Scientist: Our target is an alpha/beta hydrolase from Cyanophyceae, possibly a single domain of it: MHAPFRPISHSWVASHPDPIGVVEFIGGTMYGIVPHLSYAYFLSRLYEAGYSVIAVPAPPGFQHSAIAQGLLQERTIIRALLQYSPEFPHIWVGHSLGCKYISIVSRLEFAWEPG

The starting design is a 73-residue minibinder: LRLLAKPTSNPEVAIEAMEREWERNPNVVAVRFDVGDVLAVPIRETGMTEEDIDELVEAITEHYEAVVEEAAQ

Backbone model:
């Protein structure tokens, strides 16, 4: 079975009809440009396991902090469009460069105090 | 494929461990759960087989179920 990805906002989204959680995926540099194709087997198995999948194309560039902030905004936009409550579980998955974005996103989300 | 589970209640520690693994070998799949726990899974040089991927998805689901069960109590 193939995950039914369709474009929503800036991402490829396969919304599960009865999801147990949401996976937001960011791939590596080249493969991550079309993540729904490059990681198709992996993402389809996540979908089959009961997760909605948000496969976010990794934009090229070195503006990692701005990109990470955009990923958080994208999460908010897509979850609202899918009508998921704020408490609905969200799982970040990254490969290679995507892991760096997960690191930055995590530090932005945690109760971080300057200085 | 070797799974490196890093269950911790301190998300900064989990993130630092993931960053160290990534620095040693960037060919890593990392999983961060909503409650701050992080798993990092290094990928073998030969890549991930379908069996490796199936094991990873199962591990993600097992860890997710444990996290959800703990939060519900």
């Amino acid at each position: 079975m193939h995950a039914p990805f369709r474009p929503i906002s800036h991402s490829w989204v396969a919304s599960h009809p009865d999801p147990i959680g949401v996976v937001e995926f960011i791939g590596g540099t080249m493969y991550g440009i079309v993540p729904h194709l490059s990681y198709a087997y992996f993402l389809s198995r996540l979908y089959e396991a009961g997760y909605s999948v948000i496969a976010v194309p990794a934009p090229p560039g070195f503006q990692h902090s701005a990109i990470a902030q955009g990923l958080l905004q994208e999460r908010t936009i897509i979850r609202a469009l899918l009508q998921y409550s704020p408490e609905f579980p969200h799982i970040w998955v990254g490969h290679s460069l995507g892991c760096k974005y997960i690191s930055i996103v995590s530090r932005l989300e945690f109760a971080w105090e300057p200085g | 494929l070797r799974l490196l589970a890093k269950p911790t209640s301190n998300p900064e520690v989990a993130i630092e461990a993931m960053e160290r693994e990534w620095e040693r070998n960037p060919n890593v799949v990392a999983v961060r759960f909503d409650v701050g726990d992080v798993l990092a899974v290094p990928i073998r040089e030969t890549g991930m087989t379908e069996e490796d991927i199936d094991e990873l998805v199962e591990a993600i689901t097992e860890h997710y179920e444990a996290v959800v069960e703990e939060a519900a109590q």

How does it sit?

Colleague: Every structure and outcome here is a model's prediction, with nothing measured experimentally. The binder's first strand pairs with the target's backbone from His90 to Ser96. Its first helix lies along target Cys99 to Phe110, and its second covers target Tyr41, Phe42, Arg45 and Leu46, reaching Ile20 and Pro89.

Scientist: One candidate puts tyrosine in place of Ile15, leucine in place of Val31 and Asp34, and threonine in place of Ile43. What do those binder residues touch?

Colleague: Ile15 meets target Ser103 and Ser106, Val31 meets Val93, Asp34 pairs with His90, and Ile43 has no lasting partner. Predicted affinity falls sharply. Tyr15 shifts to target Arg107, while binder Glu19 loses its contacts and position 34 its pairing. Either disruption could be responsible.

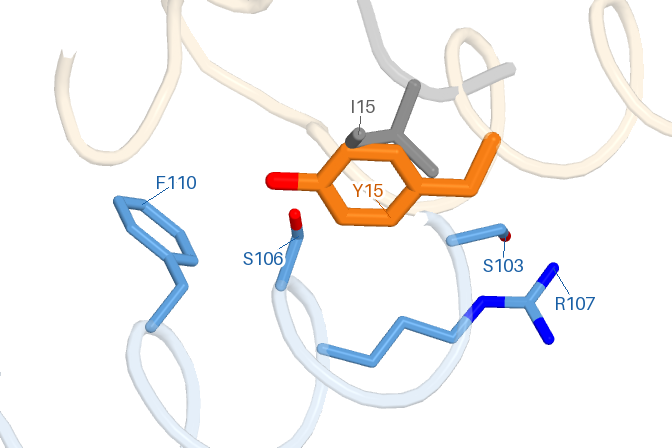
Tyrosine in place of Ile15 near target Ser103, Ser106, Arg107 and Phe110, with the old side chain gray, the new orange and target residues blue. Only one of the repeated predictions is pictured each time, with dashes for its possible hydrogen bonds; the discussion ignores those that don't recur across predictions.

Scientist: What about tryptophan in place of Ile15, glutamine in place of Glu50, phenylalanine in place of Ile53 and arginine in place of Ile60?

Colleague: Glu50 and Ile53 rest on target Tyr41, Ile53 also on Phe42, and Ile60 grazes Leu46 and Tyr51. This ranks far worse than the start, with no reliable placement. Added bulk or a buried charge may be responsible.

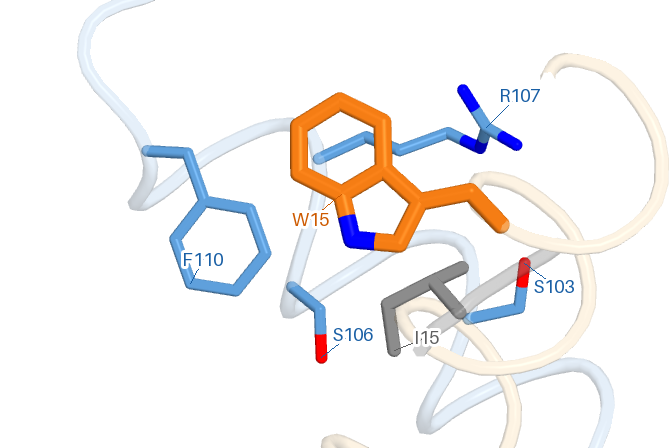
Tryptophan in place of Ile15, overlaid on the earlier pose beside target Ser103, Ser106, Arg107 and Phe110.

Scientist: And valine in place of Ile53, with histidine in place of Tyr64?

Colleague: Ile53 covers the target's Tyr41 and Phe42. Tyr64 hydrogen-bonds to its Ile20 backbone and lies against Ile20, Pro89 and Ile91. The candidate outperforms the start in silico and becomes the incumbent. Val53 adds target Arg45, while His64 keeps the hydrogen bond and trades Ile91 for Tyr51. Smaller side chains may seat the helix better, though neither is tested alone.

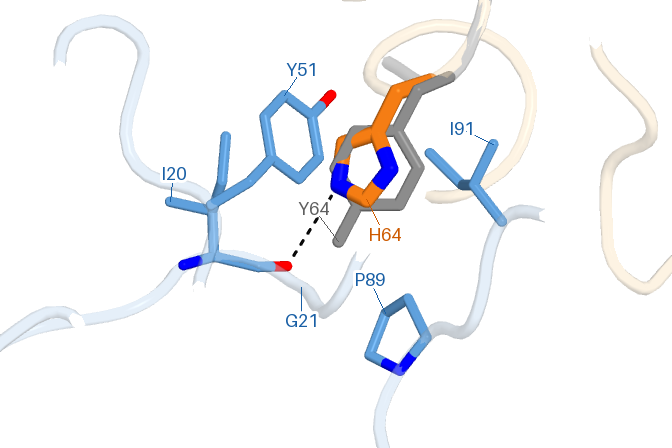
Histidine in place of Tyr64 among target Ile20, Gly21, Tyr51, Pro89 and Ile91.

Scientist: Suppose we put arginine in place of Met18 and lysine in place of Phe33?

Colleague: They touch target Ser103 and Ile91, respectively. By the model, this is much less likely to bind, and its position is uncertain. Both swaps put charge where greasy side chains sit, which is probably costly.

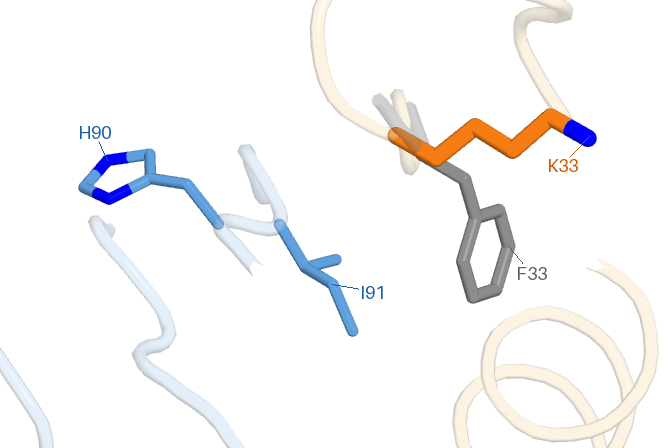
Lysine in place of Phe33 near target His90 and Ile91.

Scientist: How about leucine in place of Trp22, glutamine in place of Arg24, isoleucine in place of Val53 and phenylalanine in place of His64?

Colleague: Trp22 hydrogen-bonds to the target's Ser96 backbone and touches Cys99 and Lys100. Arg24 has no regular partner, and Val53 and His64 sit as just described. The candidate underperforms the incumbent in silico. Positions 22 and 64 lose their hydrogen bonds and Ile53 loses target Arg45, though Phe64 gains Ile91. No single cause stands out.

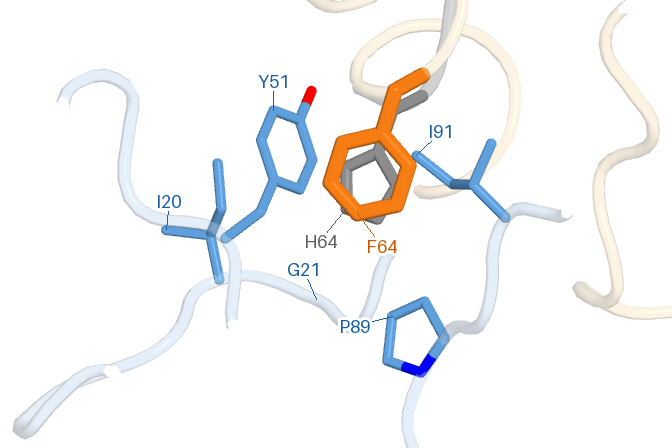
Phenylalanine in place of His64 among target Ile20, Gly21, Tyr51, Pro89 and Ile91.

Scientist: Glutamine in place of Asn27 and leucine in place of Val57?

Colleague: Asn27 hydrogen-bonds to target His95, and Val57 nestles against Phe42, Arg45 and Leu46. Predicted affinity falls. Gln27 keeps its bond, but Leu57 loses Phe42, and binder Asp54 and His64 lose hydrogen bonds. The longer leucine may nudge the helix out of position.

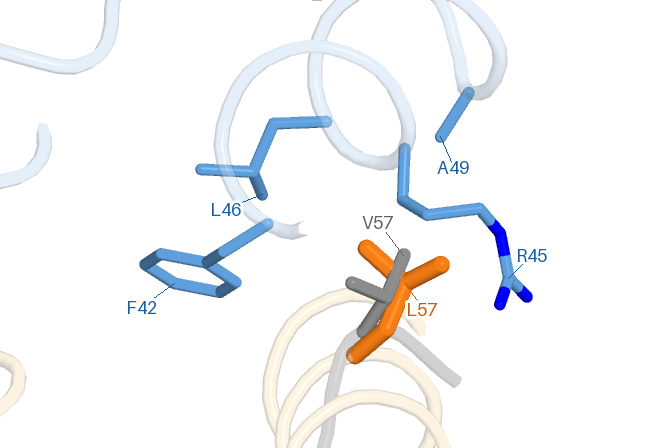
Leucine in place of Val57 beside target Phe42, Arg45, Leu46 and Ala49.

Scientist: What happens with glutamate in place of Ile15 and alanine in place of Phe33?

Colleague: Those cover the target's Ser103 and Ser106, and its Ile91. The candidate ranks worse. Glu15 forms a salt bridge with target Arg107, binder Glu19 switches from there to Lys100, and Ala33 hardly reaches Ile91. The rearranged charge pairs probably cannot repay the lost packing.

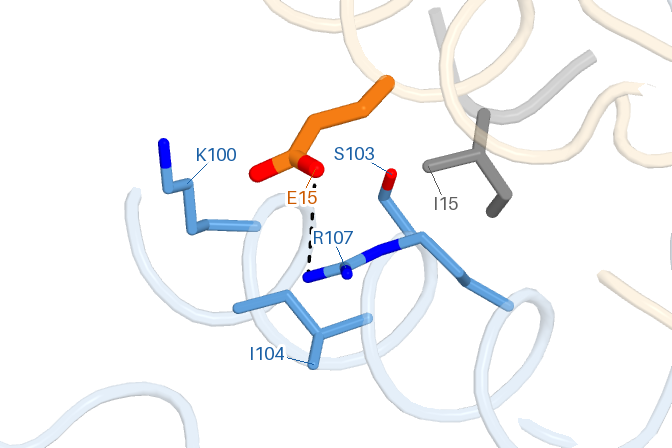
Glutamate in place of Ile15, with the old binder overlaid on the new pose, near target Lys100, Ser103, Ile104 and Arg107.

Scientist: And arginine in place of Val28, with glutamate in place of Asp54?

Colleague: Val28 pairs with the target's Ser96 backbone. Asp54 hydrogen-bonds to its Tyr41 and forms a salt bridge with Arg45. Predicted affinity drops steeply. Those interactions all survive, and although binder His64 loses its hydrogen bond, the contacts don't explain so large a fall.

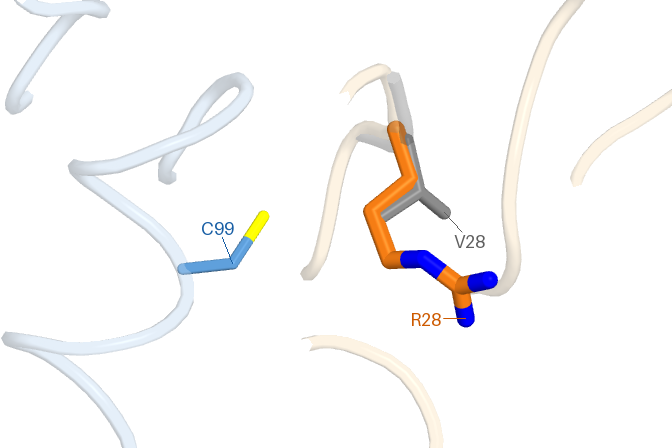
Arginine in place of Val28 near target Cys99.

Scientist: What of histidine in place of Arg32 and methionine in place of His64?

Colleague: Arg32 pairs with target Trp92, lies against it and Ile102, hydrogen-bonds to Ser106 and forms a salt bridge with Glu109, despite the like charge of Arg75 nearby. His64 bonds to target Ile20. The model finds this candidate less likely to bind. His32 loses the salt bridge and Trp92 packing, and Met64 leaves Ile20. Either loss could matter.

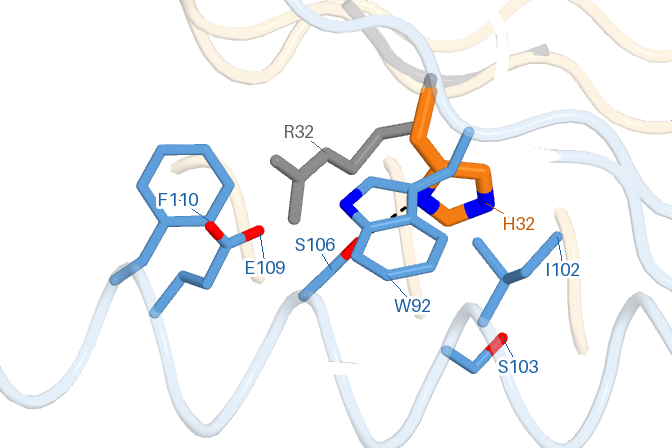
Histidine in place of Arg32 among target Trp92, Ile102, Ser103, Ser106, Glu109 and Phe110.

Scientist: Methionine in place of Glu12 and valine in place of Ile60?

Colleague: Glu12 has no consistent contact, and Ile60 touches target Tyr51. The ranking is about level, so the incumbent stays. Met12 reaches target Ser106, Arg107 and Phe110, and Val60 keeps Tyr51. Extra contact at the rim seems to add little.

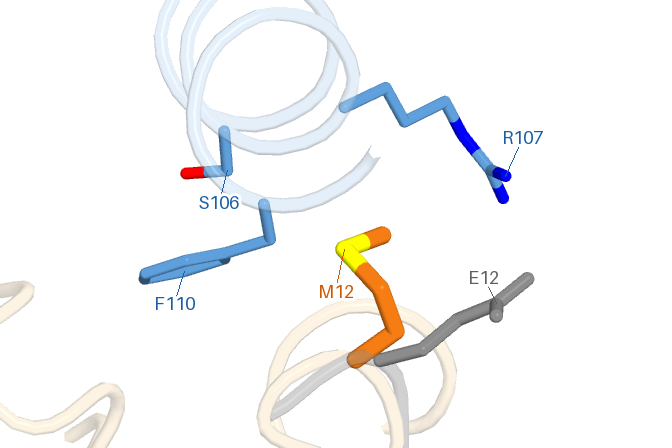
Methionine in place of Glu12 near target Ser106, Arg107 and Phe110.

Scientist: How does glutamate in place of Arg32 fare, with tryptophan in place of Glu50?

Colleague: Arg32 bridges to target Glu109 and sits near Arg75, while Glu50 rests on Tyr41. The candidate underperforms in silico. Trp50 finds no new partner. Glu32 removes the repulsion from Arg75 but gives up the salt bridge and packing, which may be worth more.

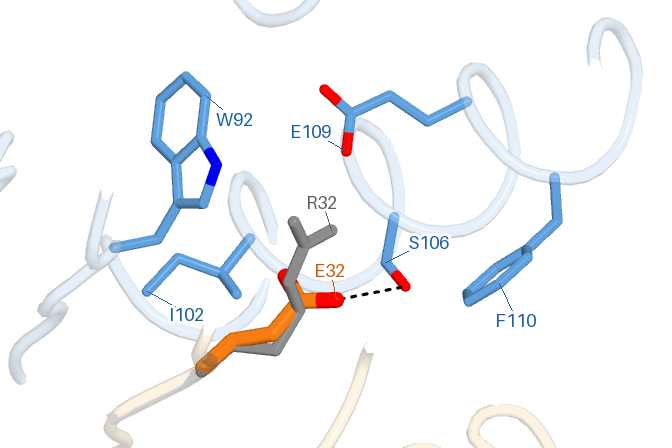
Glutamate in place of Arg32 among target Trp92, Ile102, Ser106, Glu109 and Phe110.

Scientist: And threonine in place of Pro26, with phenylalanine in place of Arg32?

Colleague: Pro26's backbone bonds to target Ser96, and Arg32 has the partners already described. This ranks worse. Thr26 keeps the bond, while Phe32 touches target Ile102 and Ser106 without bonding to Ser106 or Glu109. Each Arg32 replacement loses the salt bridge and Trp92 packing, suggesting that length and positive charge suit this spot, though each comes with another mutation.

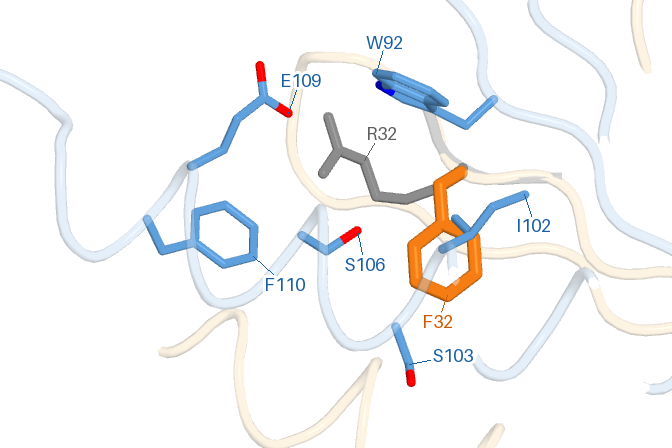
Phenylalanine in place of Arg32 among target Trp92, Ile102, Ser103, Ser106, Glu109 and Phe110.

Scientist: What about glutamine in place of Trp22 and phenylalanine in place of Arg44?

Colleague: Trp22 engages target Ser96, Cys99 and Lys100, while Arg44 has no stable partner. Predicted affinity rises, making this the incumbent. Gln22 keeps Cys99 and Lys100, and Phe44 makes no lasting contact. Binder Leu39 now meets target Phe110, and binder Met48 meets target Tyr39. The binder may settle differently, but neither mutation can be credited alone.

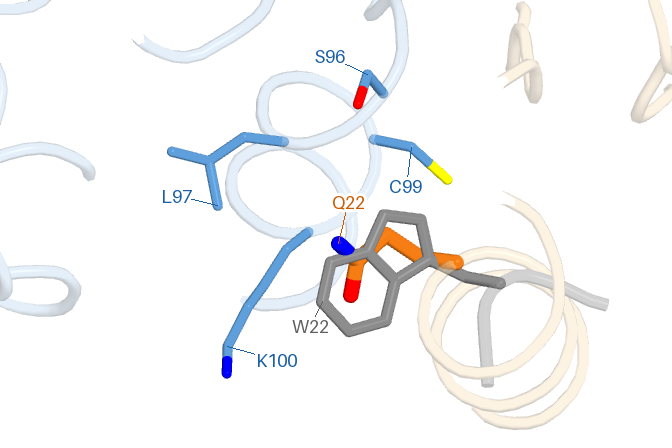
Glutamine in place of Trp22 beside target Ser96, Leu97, Cys99 and Lys100.

Scientist: Take asparagine in place of Ala5, glutamate in place of Gly47, glutamine in place of Glu50 and phenylalanine in place of His64. What then?

Colleague: Ala5 and Gly47 have no steady partners, Glu50 rests on target Tyr41, and His64 now touches and bonds to Tyr51. By the model, this is more likely to bind, and it takes over as incumbent. Asn5 and Glu47 stay unengaged, and Gln50 keeps Tyr41. Phe64 lies among target Ile20, Tyr51, Pro89 and Ile91, and binder Thr61 bonds to Tyr51 again. A nonpolar ring plausibly suits that greasy pocket, but Phe64 also appears in an earlier, lower-ranked candidate, so the accompanying mutations matter.

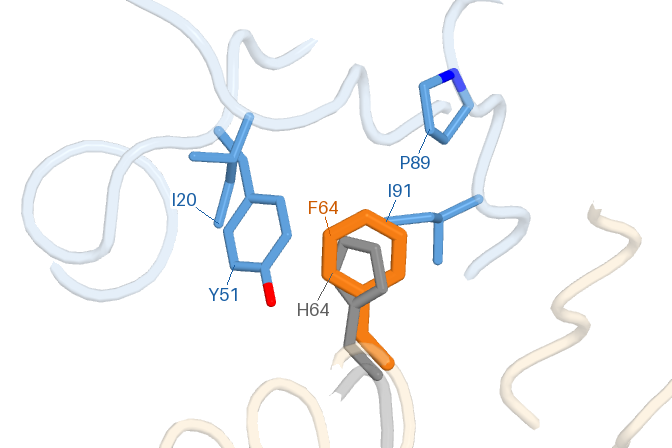
Phenylalanine in place of His64 among target Ile20, Tyr51, Pro89 and Ile91.

Scientist: Leucine in place of both Glu19 and Asp54?

Colleague: They form salt bridges with target Arg107 and Arg45, respectively, and Asp54 also bonds to Tyr41. Predicted affinity is essentially unchanged, and the incumbent remains. Leu19 lies against target Lys100 and Ser103, and Leu54 against Arg45. Nonpolar contact may make up for the lost charge pairs.

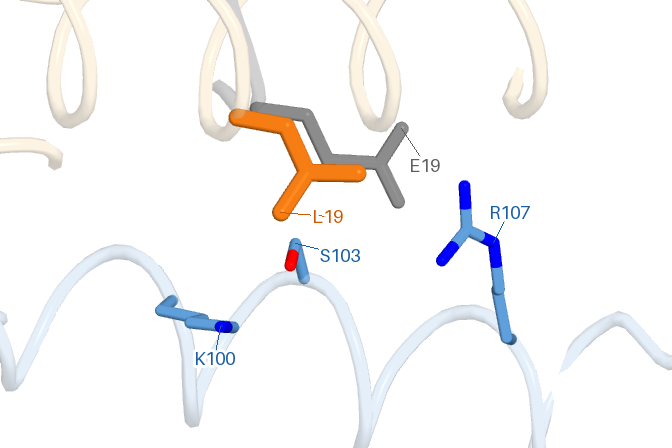
Leucine in place of Glu19 near target Lys100, Ser103 and Arg107.

Scientist: And proline in place of Ala30, with asparagine in place of Asp34?

Colleague: Ala30 pairs with target Gly94 and touches Cys99, while Asp34 only brushes His90 and Phe110. The candidate underperforms badly in silico, without a dependable pose. Proline lacks the backbone hydrogen used in strand pairing, making it the likelier cause.

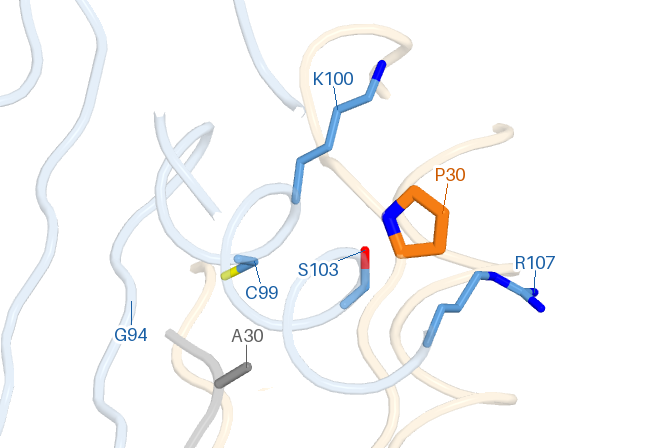
Proline in place of Ala30, overlaid on the earlier pose near target Gly94, Cys99, Lys100, Ser103 and Arg107.

Scientist: Which design is best overall?

Colleague: The incumbent, which ranks far better than the start and has a confidently predicted interface. It carries Asn5, Gln22, Phe44, Glu47, Gln50, Val53 and Phe64: LRLLNKPTSNPEVAIEAMEREQERNPNVVAVRFDVGDVLAVPIFETEMTQEDVDELVEAITEHFEAVVEEAAQ

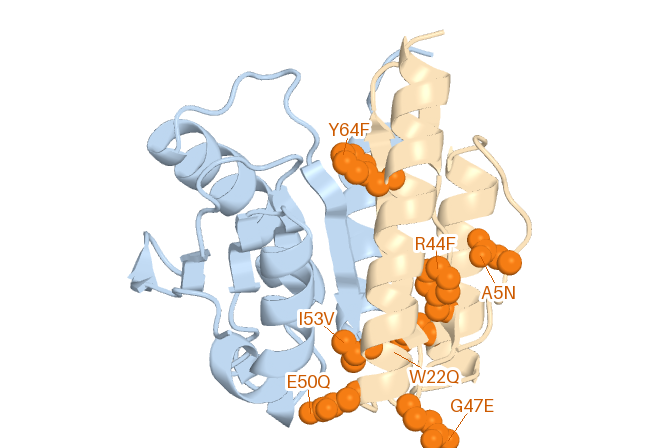
The final complex, with the target pale blue, the binder pale orange and side chains that differ from the start as orange spheres.

Scientist: So what does this target want from a binder?

Colleague: The predictions favor an unbroken strand through binder positions 28 to 32, paired with target Trp92, Gly94 and Ser96. On it, they favor long, positive Arg32 toward target Glu109 and aromatic Phe33 over Ile91. In the first helix, they favor medium-sized nonpolar side chains at 15 and 18, and accept glutamine at 22. In the second, they favor compact valines at 53 and 57 against target Phe42 and Arg45, and a ring at 64 for the pocket around Ile20 and Pro89. The salt bridges from binder positions 19 and 54 look replaceable.

Since the mutations come in groups, the warnings are inferences: avoid proline in the paired strand, large rings at 15, and positive charge at 18, 28, 33 or 60.